Q: What surface does this antibody Fv cover?

A: A helix and the neighbouring strand of a heavy-metal-associated domain protein from Burkholderiales. Every structure and binding outcome here is computed rather than measured.

Q: The target is: MNIIDLDVQGMTCGACVQRVTTALAPIDGVQDVAVDLRAGRVRVTAEANVAPSQLISALAARRYESEVVTNGAPSGQATDSPPPPAAPEGGCCCS

The starting binder is: VH: EVQLVESGGGLVQPGGSLRLSCAASGFTLSSYFMHWVRQAPGKGLEWVASISPNFGLTSYADSVKGRFTISADTSKNTAYLQMNSLRAEDTAVYYCARNAGPAKYIRPSIAYFAYWGQGTLVTVSS VL: DIQMTQSPSSLSASVGDRVTITCRASQSIGSYLAWYQQKPGKAPKLLIYSASTLQSGVPSRFSGSRSGTDFTLTISSLQPEDFATYYCQQYIGTPPITFGQGTKVEIK

Predicted starting complex, target first:
């Protein structure tokens, strides 16, 4: 089992979390998806055959930019709590 | 030992209001998603609302949006369901339920309901 | 939203019968599917989570399986205490939560 941590942009509310989890959790070989909403991070526990690029692509298809967080260090440490982006169009919003 | 005890059910007229309570013991309520699920007489289970105090998140079924408000008082370890503008179709036994485990993270793997209260009956009758 | 279609809505069976109940998800939910048993006047009781994992204290005659978006609860040899209504639940949403409509298992 591998642990892949992703820094996910624009994940600001429960509906965003649902979209992220429904994009990643059904992927073959993914065993667990854990969302840290306040940090904007997603921890994926997966079998060795699941490439991080596959996870990044699945999120990108749902319009979430993401990148791998290396070795527990804050990815792009610049912002663990970036300002929430405006929803591009009646898409993800908090309510 | 984890326990959930609902209270506050009763008979109320259409258009009326009622507040349900779910008193929790054996765990810290703010660390979990808490849910209300209802069951009309002779019918199936219907999810109504959820709250995570730690994440500041609430969610509602479309059938109750704008009429019901879920909340929590962490100092009393209690969740609430404020029901306004009640209708006959809101007649049901209301259960509170808790996710299987605590959530520092939001994760599907624990989002099933291992713990349920006994239910409290709400009857909306003219 | 994710809809759960449960079938049959009811069935009649005898003690000792093998009983199978199915639940279909409207989209992929992985293995994030739970099964509950409910007897009249009682809260639902968790039987199975993660599609196939038995909850502690649940008899081994209960089993769950998944094939794509189709999920099956099986009771290998029905006992008198198993006459109840059974519900599936998707939990990939965390919320929103969706239950199947229920399957009532009756005597005969």
């Amino acid at each position: 089992m591998n642990i892949i941590d992703l820094d996910v942009q624009g994940m600001t509310c429960g509906a965003c979390v649902q979209r992220v989890t429904t994009a990643l959790a059904p992927i073959d070989g993914v065993q667990d998806v854990a969302v840290d909403l306040r940090a904007g991070r997603v921890r994926v526990t997966a079998e060795a055959n699941v490439a991080p690029s596959q996870l990044i692509s699945a999120l990108a298809a749902r319009r979430y930019e993401s990148e791998v967080v290396t070795n527990g260090a804050p990815s792009g440490q610049a912002t663990d709590s970036p300002p929430p982006p405006a929803a591009p169009e009646g898409g993800c919003c908090c309510s | 030992e984890v326990q959930l005890v609902e209270s506050g059910g009763g008979l109320v007229q259409p258009g009326g209001s009622l507040r349900l309570s779910c008193a929790a013991s054996g765990f810290t309520l703010s660390s979990y998603f808490m849910h209300w699920v209802r069951q009309a007489p002779g019918k199936g289970l219907e999810w109504v609302a959820s709250i995570s105090p730690n994440f500041g998140l609430t969610s509602y079924a479309d059938s109750v949006k704008g009429r019901f408000t879920i909340s929590a008082d962490t100092s009393k370890n209690t969740a609430y369901l404020q029901m306004n503008s009640l209708r006959a179709e809101d007649t049901a036994v209301y259960y509170c339920a808790r996710n299987a485990g605590p959530a520092k993270y939001i994760r599907p793997s624990i989002a099933y309901f291992a713990y349920w209260g006994q239910g409290t009956l709400v009857t909306v009758s003219s | 939203d994710i809809q759960m279609t449960q079938s049959p809505s009811s069935l009649s069976a005898s003690v000792g019968d093998r009983v199978t109940i199915t639940c279909r998800a409207s989209q992929s939910i992985g293995s994030y599917l739970a099964w509950y048993q409910q007897k009249p006047g009682k809260a639902p009781k968790l039987l199975i989570y993660s599609a196939s994992t038995l909850q502690s204290g649940v008899p081994s005659r209960f089993s769950g399986s998944r094939s794509g978006t189709d999920f099956t609860l099986t009771i290998s040899s029905l006992q008198p205490e198993d006459f109840a209504t059974y519900y599936c639940q998707q939990y990939i949403g965390t919320p929103p939560i969706t239950f199947g409509q229920g399957t009532k298992v009756e005597i005969k």

How are residues labelled?

A: H: and L: mark the binder's heavy and light chains; target residues have no prefix. Numbering runs sequentially along each chain.

Q: Do H:F55L, H:Y105F and H:I106Y together improve binding, or are they a liability?

A: A predicted liability, so the start remains the working design. In CDR-H3, H:Phe105 keeps the tyrosine's packing on Ala34, Val35 and Asp36. H:Tyr106 retains the backbone hydrogen bond with Val35 but trades Leu37 for Thr21. CDR-H2's H:55 also loses its faint touch on Leu37, so uncovering that hydrophobic residue may be the cost.

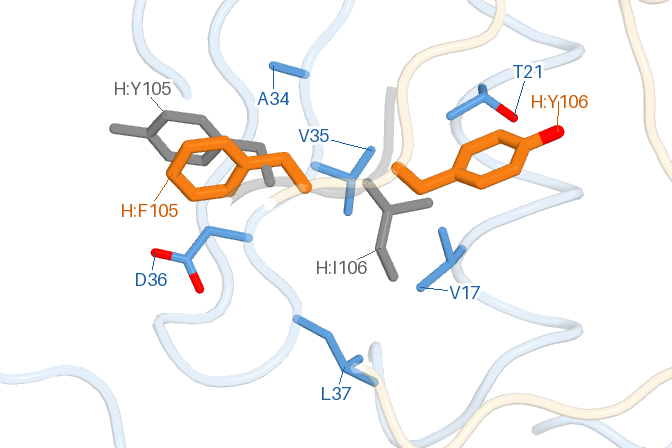
H:I106Y and H:Y105F near Val17, Thr21, Val35 and Leu37, with old side chains gray, new ones orange and target residues blue. These views use one predicted model apiece and draw its polar contacts as dashes; the text counts only contacts that most of the models share.

Q: How would you characterise the effect of L:P95L?

A: Very unfavourable: predicted binding suffers badly. This CDR-L3 proline only grazes Gln18, yet the variant cannot be placed reliably. Proline may support the loop's shape in this particular sequence.

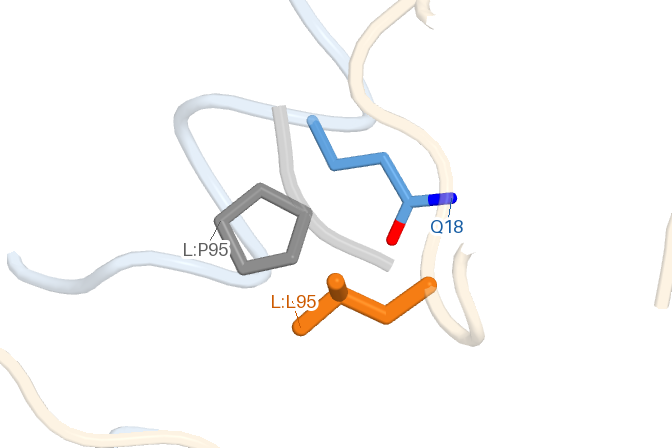
L:P95L beside Gln18, laid onto the earlier design's pose.

Q: L:Y32L, L:I92V and L:G93D make a better binder: agree or disagree?

A: Disagree; predicted binding is far worse, with no dependable pose. L:Tyr32 in CDR-L1 rests on Ala25, and L:Ile92 in CDR-L3 covers Thr22, Ala25 and Pro26. Both shrink while a charge arrives near Gln18, and any of these could hurt.

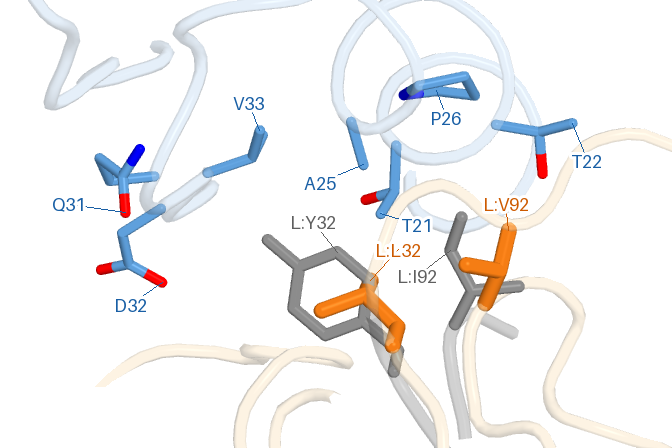
L:I92V and L:Y32L near Thr22, Ala25 and Pro26.

Q: Would L:G93K be a stronger or weaker candidate?

A: Much weaker, the prediction suggests, and its placement is uncertain. Glycine just brushes Gln18; lysine may lack room there or disfavour a backbone turn that glycine allows.

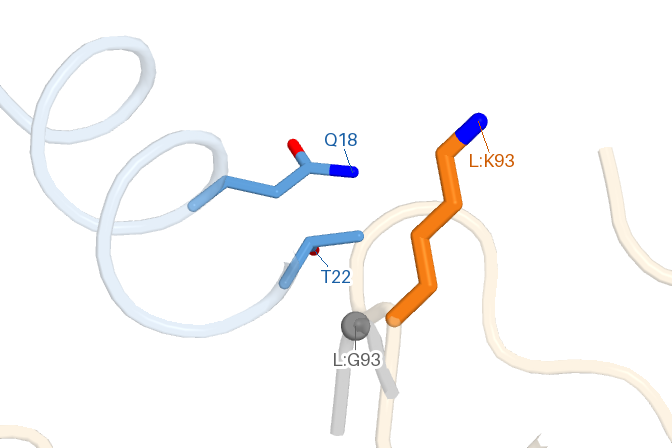
L:G93K near Gln18 and Thr22.

Q: Is binding better with H:F55L, H:G56V and L:P95G?

A: No, it is modelled as worse. L:Gly95 and L:Thr94 gain backbone hydrogen bonds to Gln18, H:Val56 skims Arg38, and H:55 leaves Leu37. These contacts don't explain the decline.

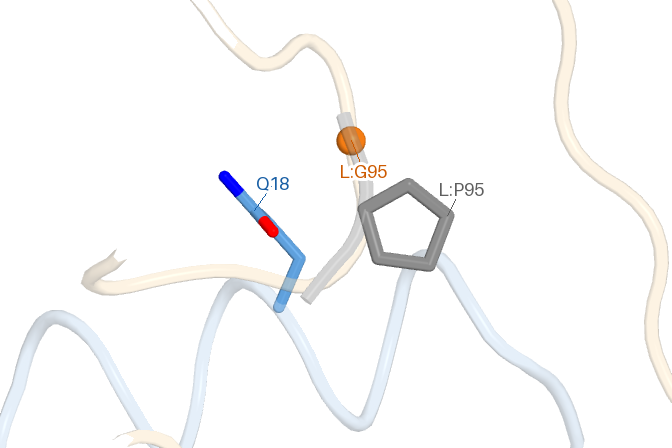
L:P95G beside Gln18.

Q: Do H:P108V and L:P96V improve binding, or are they a liability?

A: They improve predicted binding, and both enter the working design. H:Val108 still lies against Thr21 and adds packing and a backbone-to-backbone hydrogen bond with Val33. Unlike proline, valine has a backbone NH, which may help it pair with the strand. H:Ser109 engages Asp32 more closely, L:Tyr32 bonds to Gln31's backbone, and L:Val96 stays against Gln18. Neither swap can be credited alone.

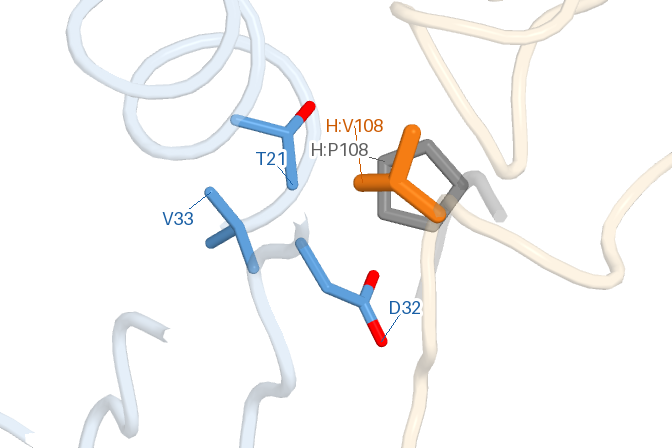
H:P108V near Thr21, Asp32 and Val33.

Q: What is the effect of H:V108K, L:P95N and L:V96S?

A: Strongly unfavourable for computed binding, with no trustworthy pose. Nonpolar contacts with Thr21, Val33, Gly14, Val17 and Gln18 are handed to charged or polar side chains, which probably fit poorly.

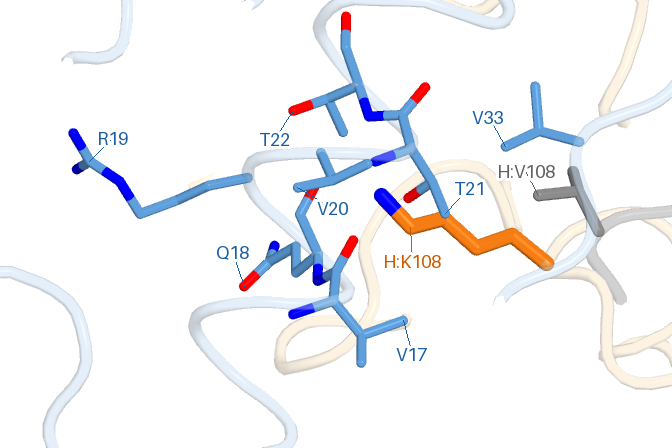
H:V108K near Thr21 and Val33, laid onto the earlier design's pose.

Q: H:R107E, H:S109Y and L:Y32P beat the working design: agree or disagree?

A: Disagree; binding is expected to be far worse, and no clear arrangement emerges. Glutamate puts a like charge where arginine forms a salt bridge with Asp32. The other swaps also replace hydrogen-bond partners of Asp32, so the damage may centre there.

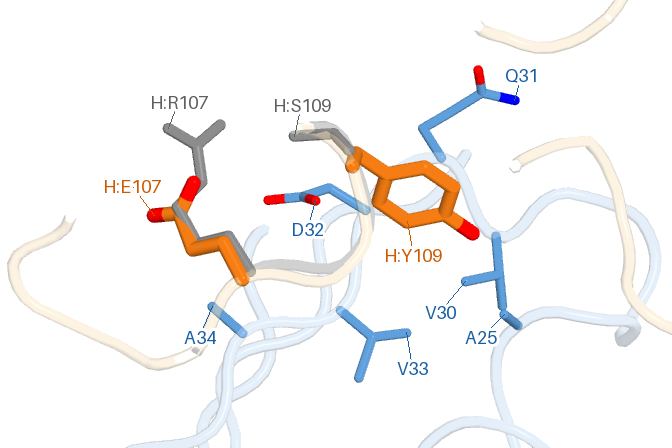
H:S109Y and H:R107E near Gln31, Asp32 and Ala34.

Q: Would H:S59A, L:Y32D and L:I92V give a stronger or weaker candidate?

A: Far weaker by prediction, without a reliable pose. H:Ser59 hardly reaches Gly14, so the likelier causes are reduced packing around Ala25 and a new negative charge near Asp32.

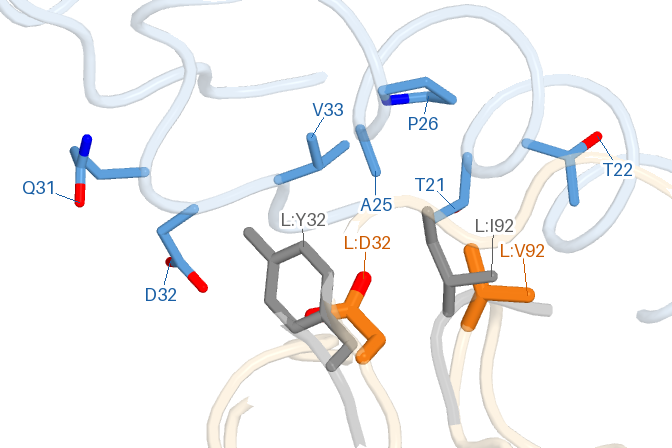
L:I92V and L:Y32D near Ala25, Pro26 and Asp32.

Q: Is binding better with L:Y32W?

A: Yes, predicted binding is better, and the swap is kept. Tyrosine contacts Ala25 and hydrogen-bonds to the backbones of Gln31 and Asp32. Tryptophan packs against all three and bonds to Ala25's backbone instead. Its broader ring seems to span helix and strand while still offering a donor.

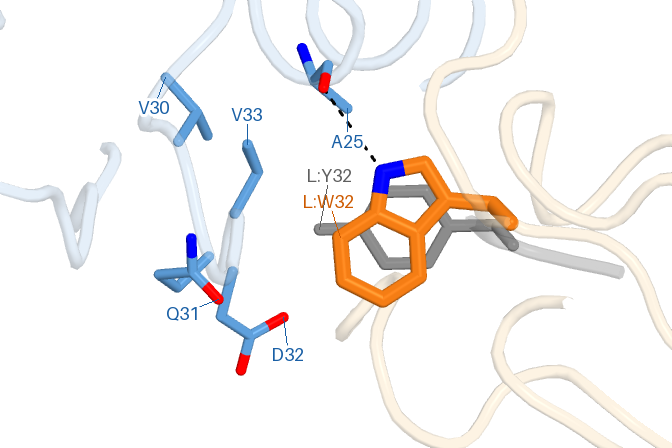
L:Y32W near Ala25, Gln31 and Asp32.

Q: Are H:R107S, L:T94V and L:P95L an improvement or a liability?

A: A computed improvement, and all are carried forward. H:Ser107 hydrogen-bonds to Asp32, giving up the salt bridge and Ala34 packing, while H:Val108 gains a backbone bond to Asp32. L:Val94 stays peripheral. L:Leu95 keeps contact with Gly14 and, like L:Val96, gains a backbone bond to Gln18. Since L:P95L alone harms the starting design, its effect apparently depends on the surrounding swaps.

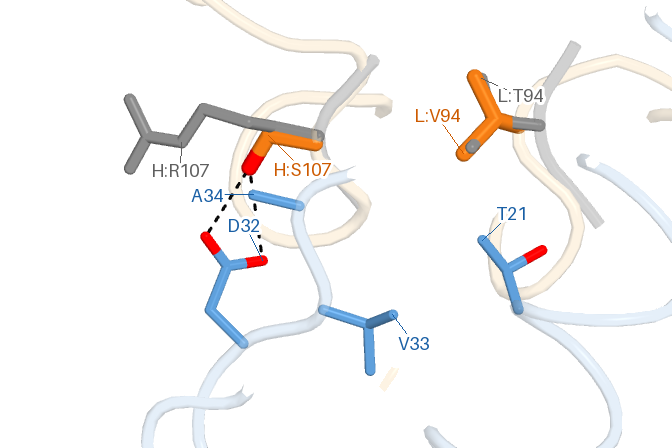
H:R107S and L:T94V near Thr21, Asp32 and Ala34.

Q: How would you characterise H:I106Y with L:G30Y?

A: Unfavourable: modelled binding suffers. L:Tyr30 adds packing on Pro26 and Asp28 and a hydrogen bond to the latter, and H:Tyr106 reaches Thr21. Despite other gains, H:Tyr105 loses Ala34, L:Ile92 its Thr21 bond and L:Val96 its Gln18 packing. The added bulk may displace neighbours.

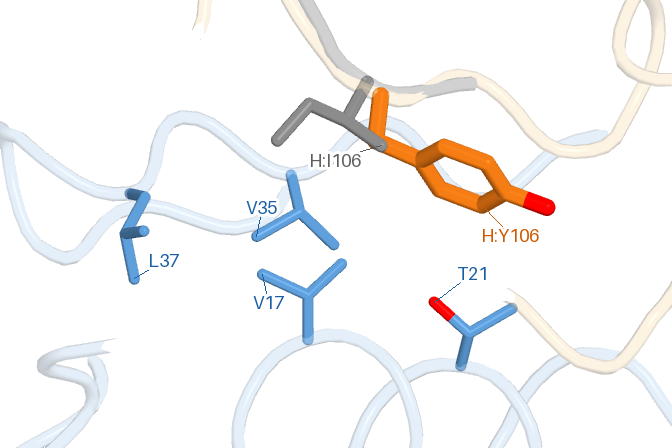
H:I106Y near Val17, Thr21, Val35 and Leu37.

Q: H:I106T, H:S109G and L:S28R make a better binder: agree or disagree?

A: Disagree; it is predicted to bind worse. H:Thr106 keeps its contacts but offers Val17 a more polar surface. H:Gly109 holds Asp32 by backbone alone, losing serine's hydrogen bond and packing. L:28 remains marginal, and CDR-L3 loses backbone bonds to Thr21 and Gln18.

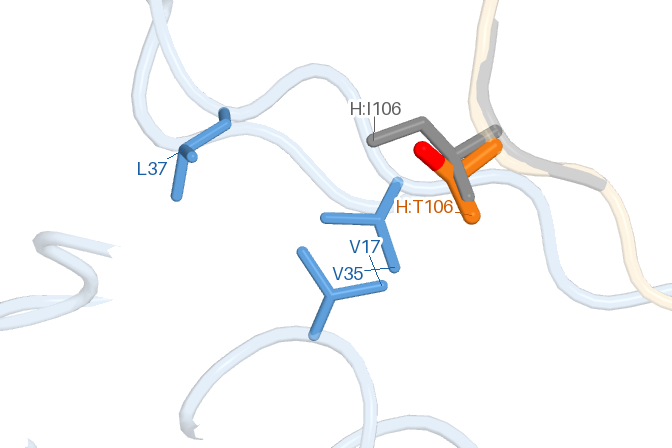
H:I106T near Val17, Val35 and Leu37.

Q: Would L:G30K with L:I92V be stronger or weaker?

A: Weaker, by prediction. L:Lys30 gains Pro26 packing and a bond to Val30's backbone, but L:Val92 keeps only Pro26, losing Thr21, Thr22 and Ala25. Valine may be too short; every round containing L:I92V declines, though none isolates it.

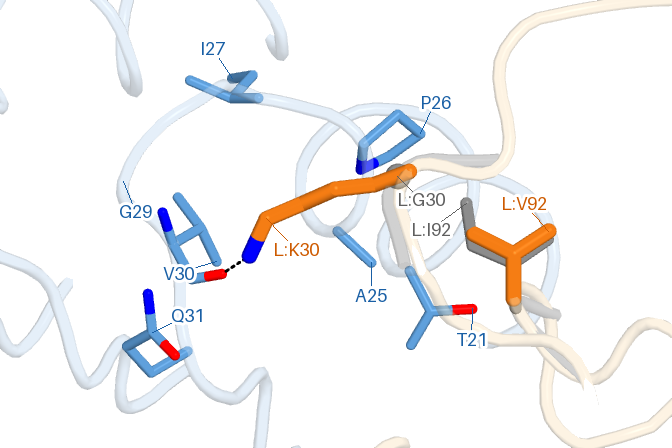
L:I92V and L:G30K near Thr21, Ala25, Pro26 and Val30.

Q: Is binding better with H:Y105F, L:I92L and L:L95I?

A: No, predicted binding is about the same, and the working design stands. H:Phe105 and L:Leu92 preserve their predecessors' contacts, suggesting that the hydroxyl and exact branching matter little. L:Ile95 keeps Gly14 but loses the Gln18 bond.

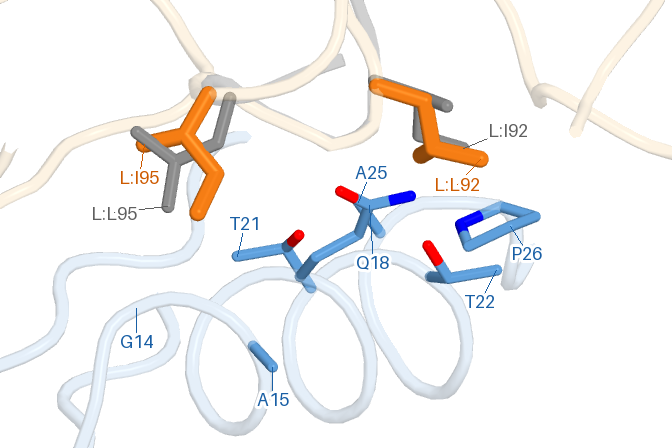
L:I92L and L:L95I near Gly14, Gln18, Thr22 and Ala25.

Q: Which design is best overall?

A: The one carrying H:R107S, H:P108V, L:Y32W, L:T94V, L:P95L and L:P96V. It is predicted to bind far better than the start, with a confidently modelled interface: VH: EVQLVESGGGLVQPGGSLRLSCAASGFTLSSYFMHWVRQAPGKGLEWVASISPNFGLTSYADSVKGRFTISADTSKNTAYLQMNSLRAEDTAVYYCARNAGPAKYISVSIAYFAYWGQGTLVTVSS VL: DIQMTQSPSSLSASVGDRVTITCRASQSIGSWLAWYQQKPGKAPKLLIYSASTLQSGVPSRFSGSRSGTDFTLTISSLQPEDFATYYCQQYIGVLVITFGQGTKVEIK

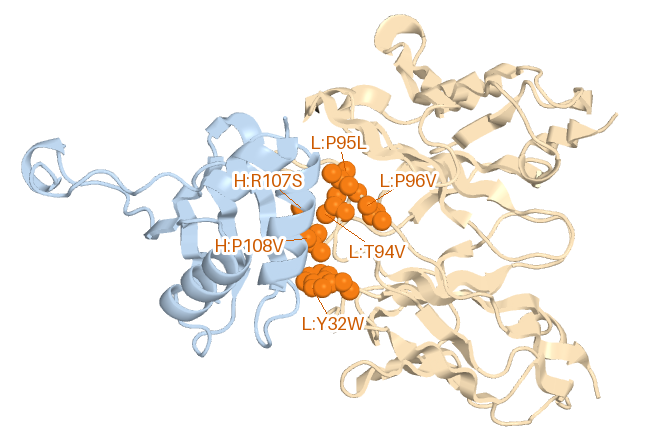
The final complex, with the target pale blue, the binder pale orange and changed side chains as orange spheres.

Q: What does this target want from a binder?

A: Along the strand, the predictions favour an aromatic ring at H:105, branched hydrophobic residues at H:106 and H:108 whose backbones pair with Val35 and Val33, and small hydrogen-bond donors at H:107 and H:109 for Asp32. Along the helix, they favour tryptophan at L:32, isoleucine or leucine at L:92, glycine at L:93, and aliphatic residues at L:95 and L:96 with backbones available to Gln18. Framework L:Arg66 adds a salt bridge to Asp28.

They disfavour lysine at L:93, and L:P95L on its own in the starting design. From combined swaps, they also caution against tyrosine or threonine at H:106, lysine at H:108, acids near Asp32, and shrinking L:32 or L:92.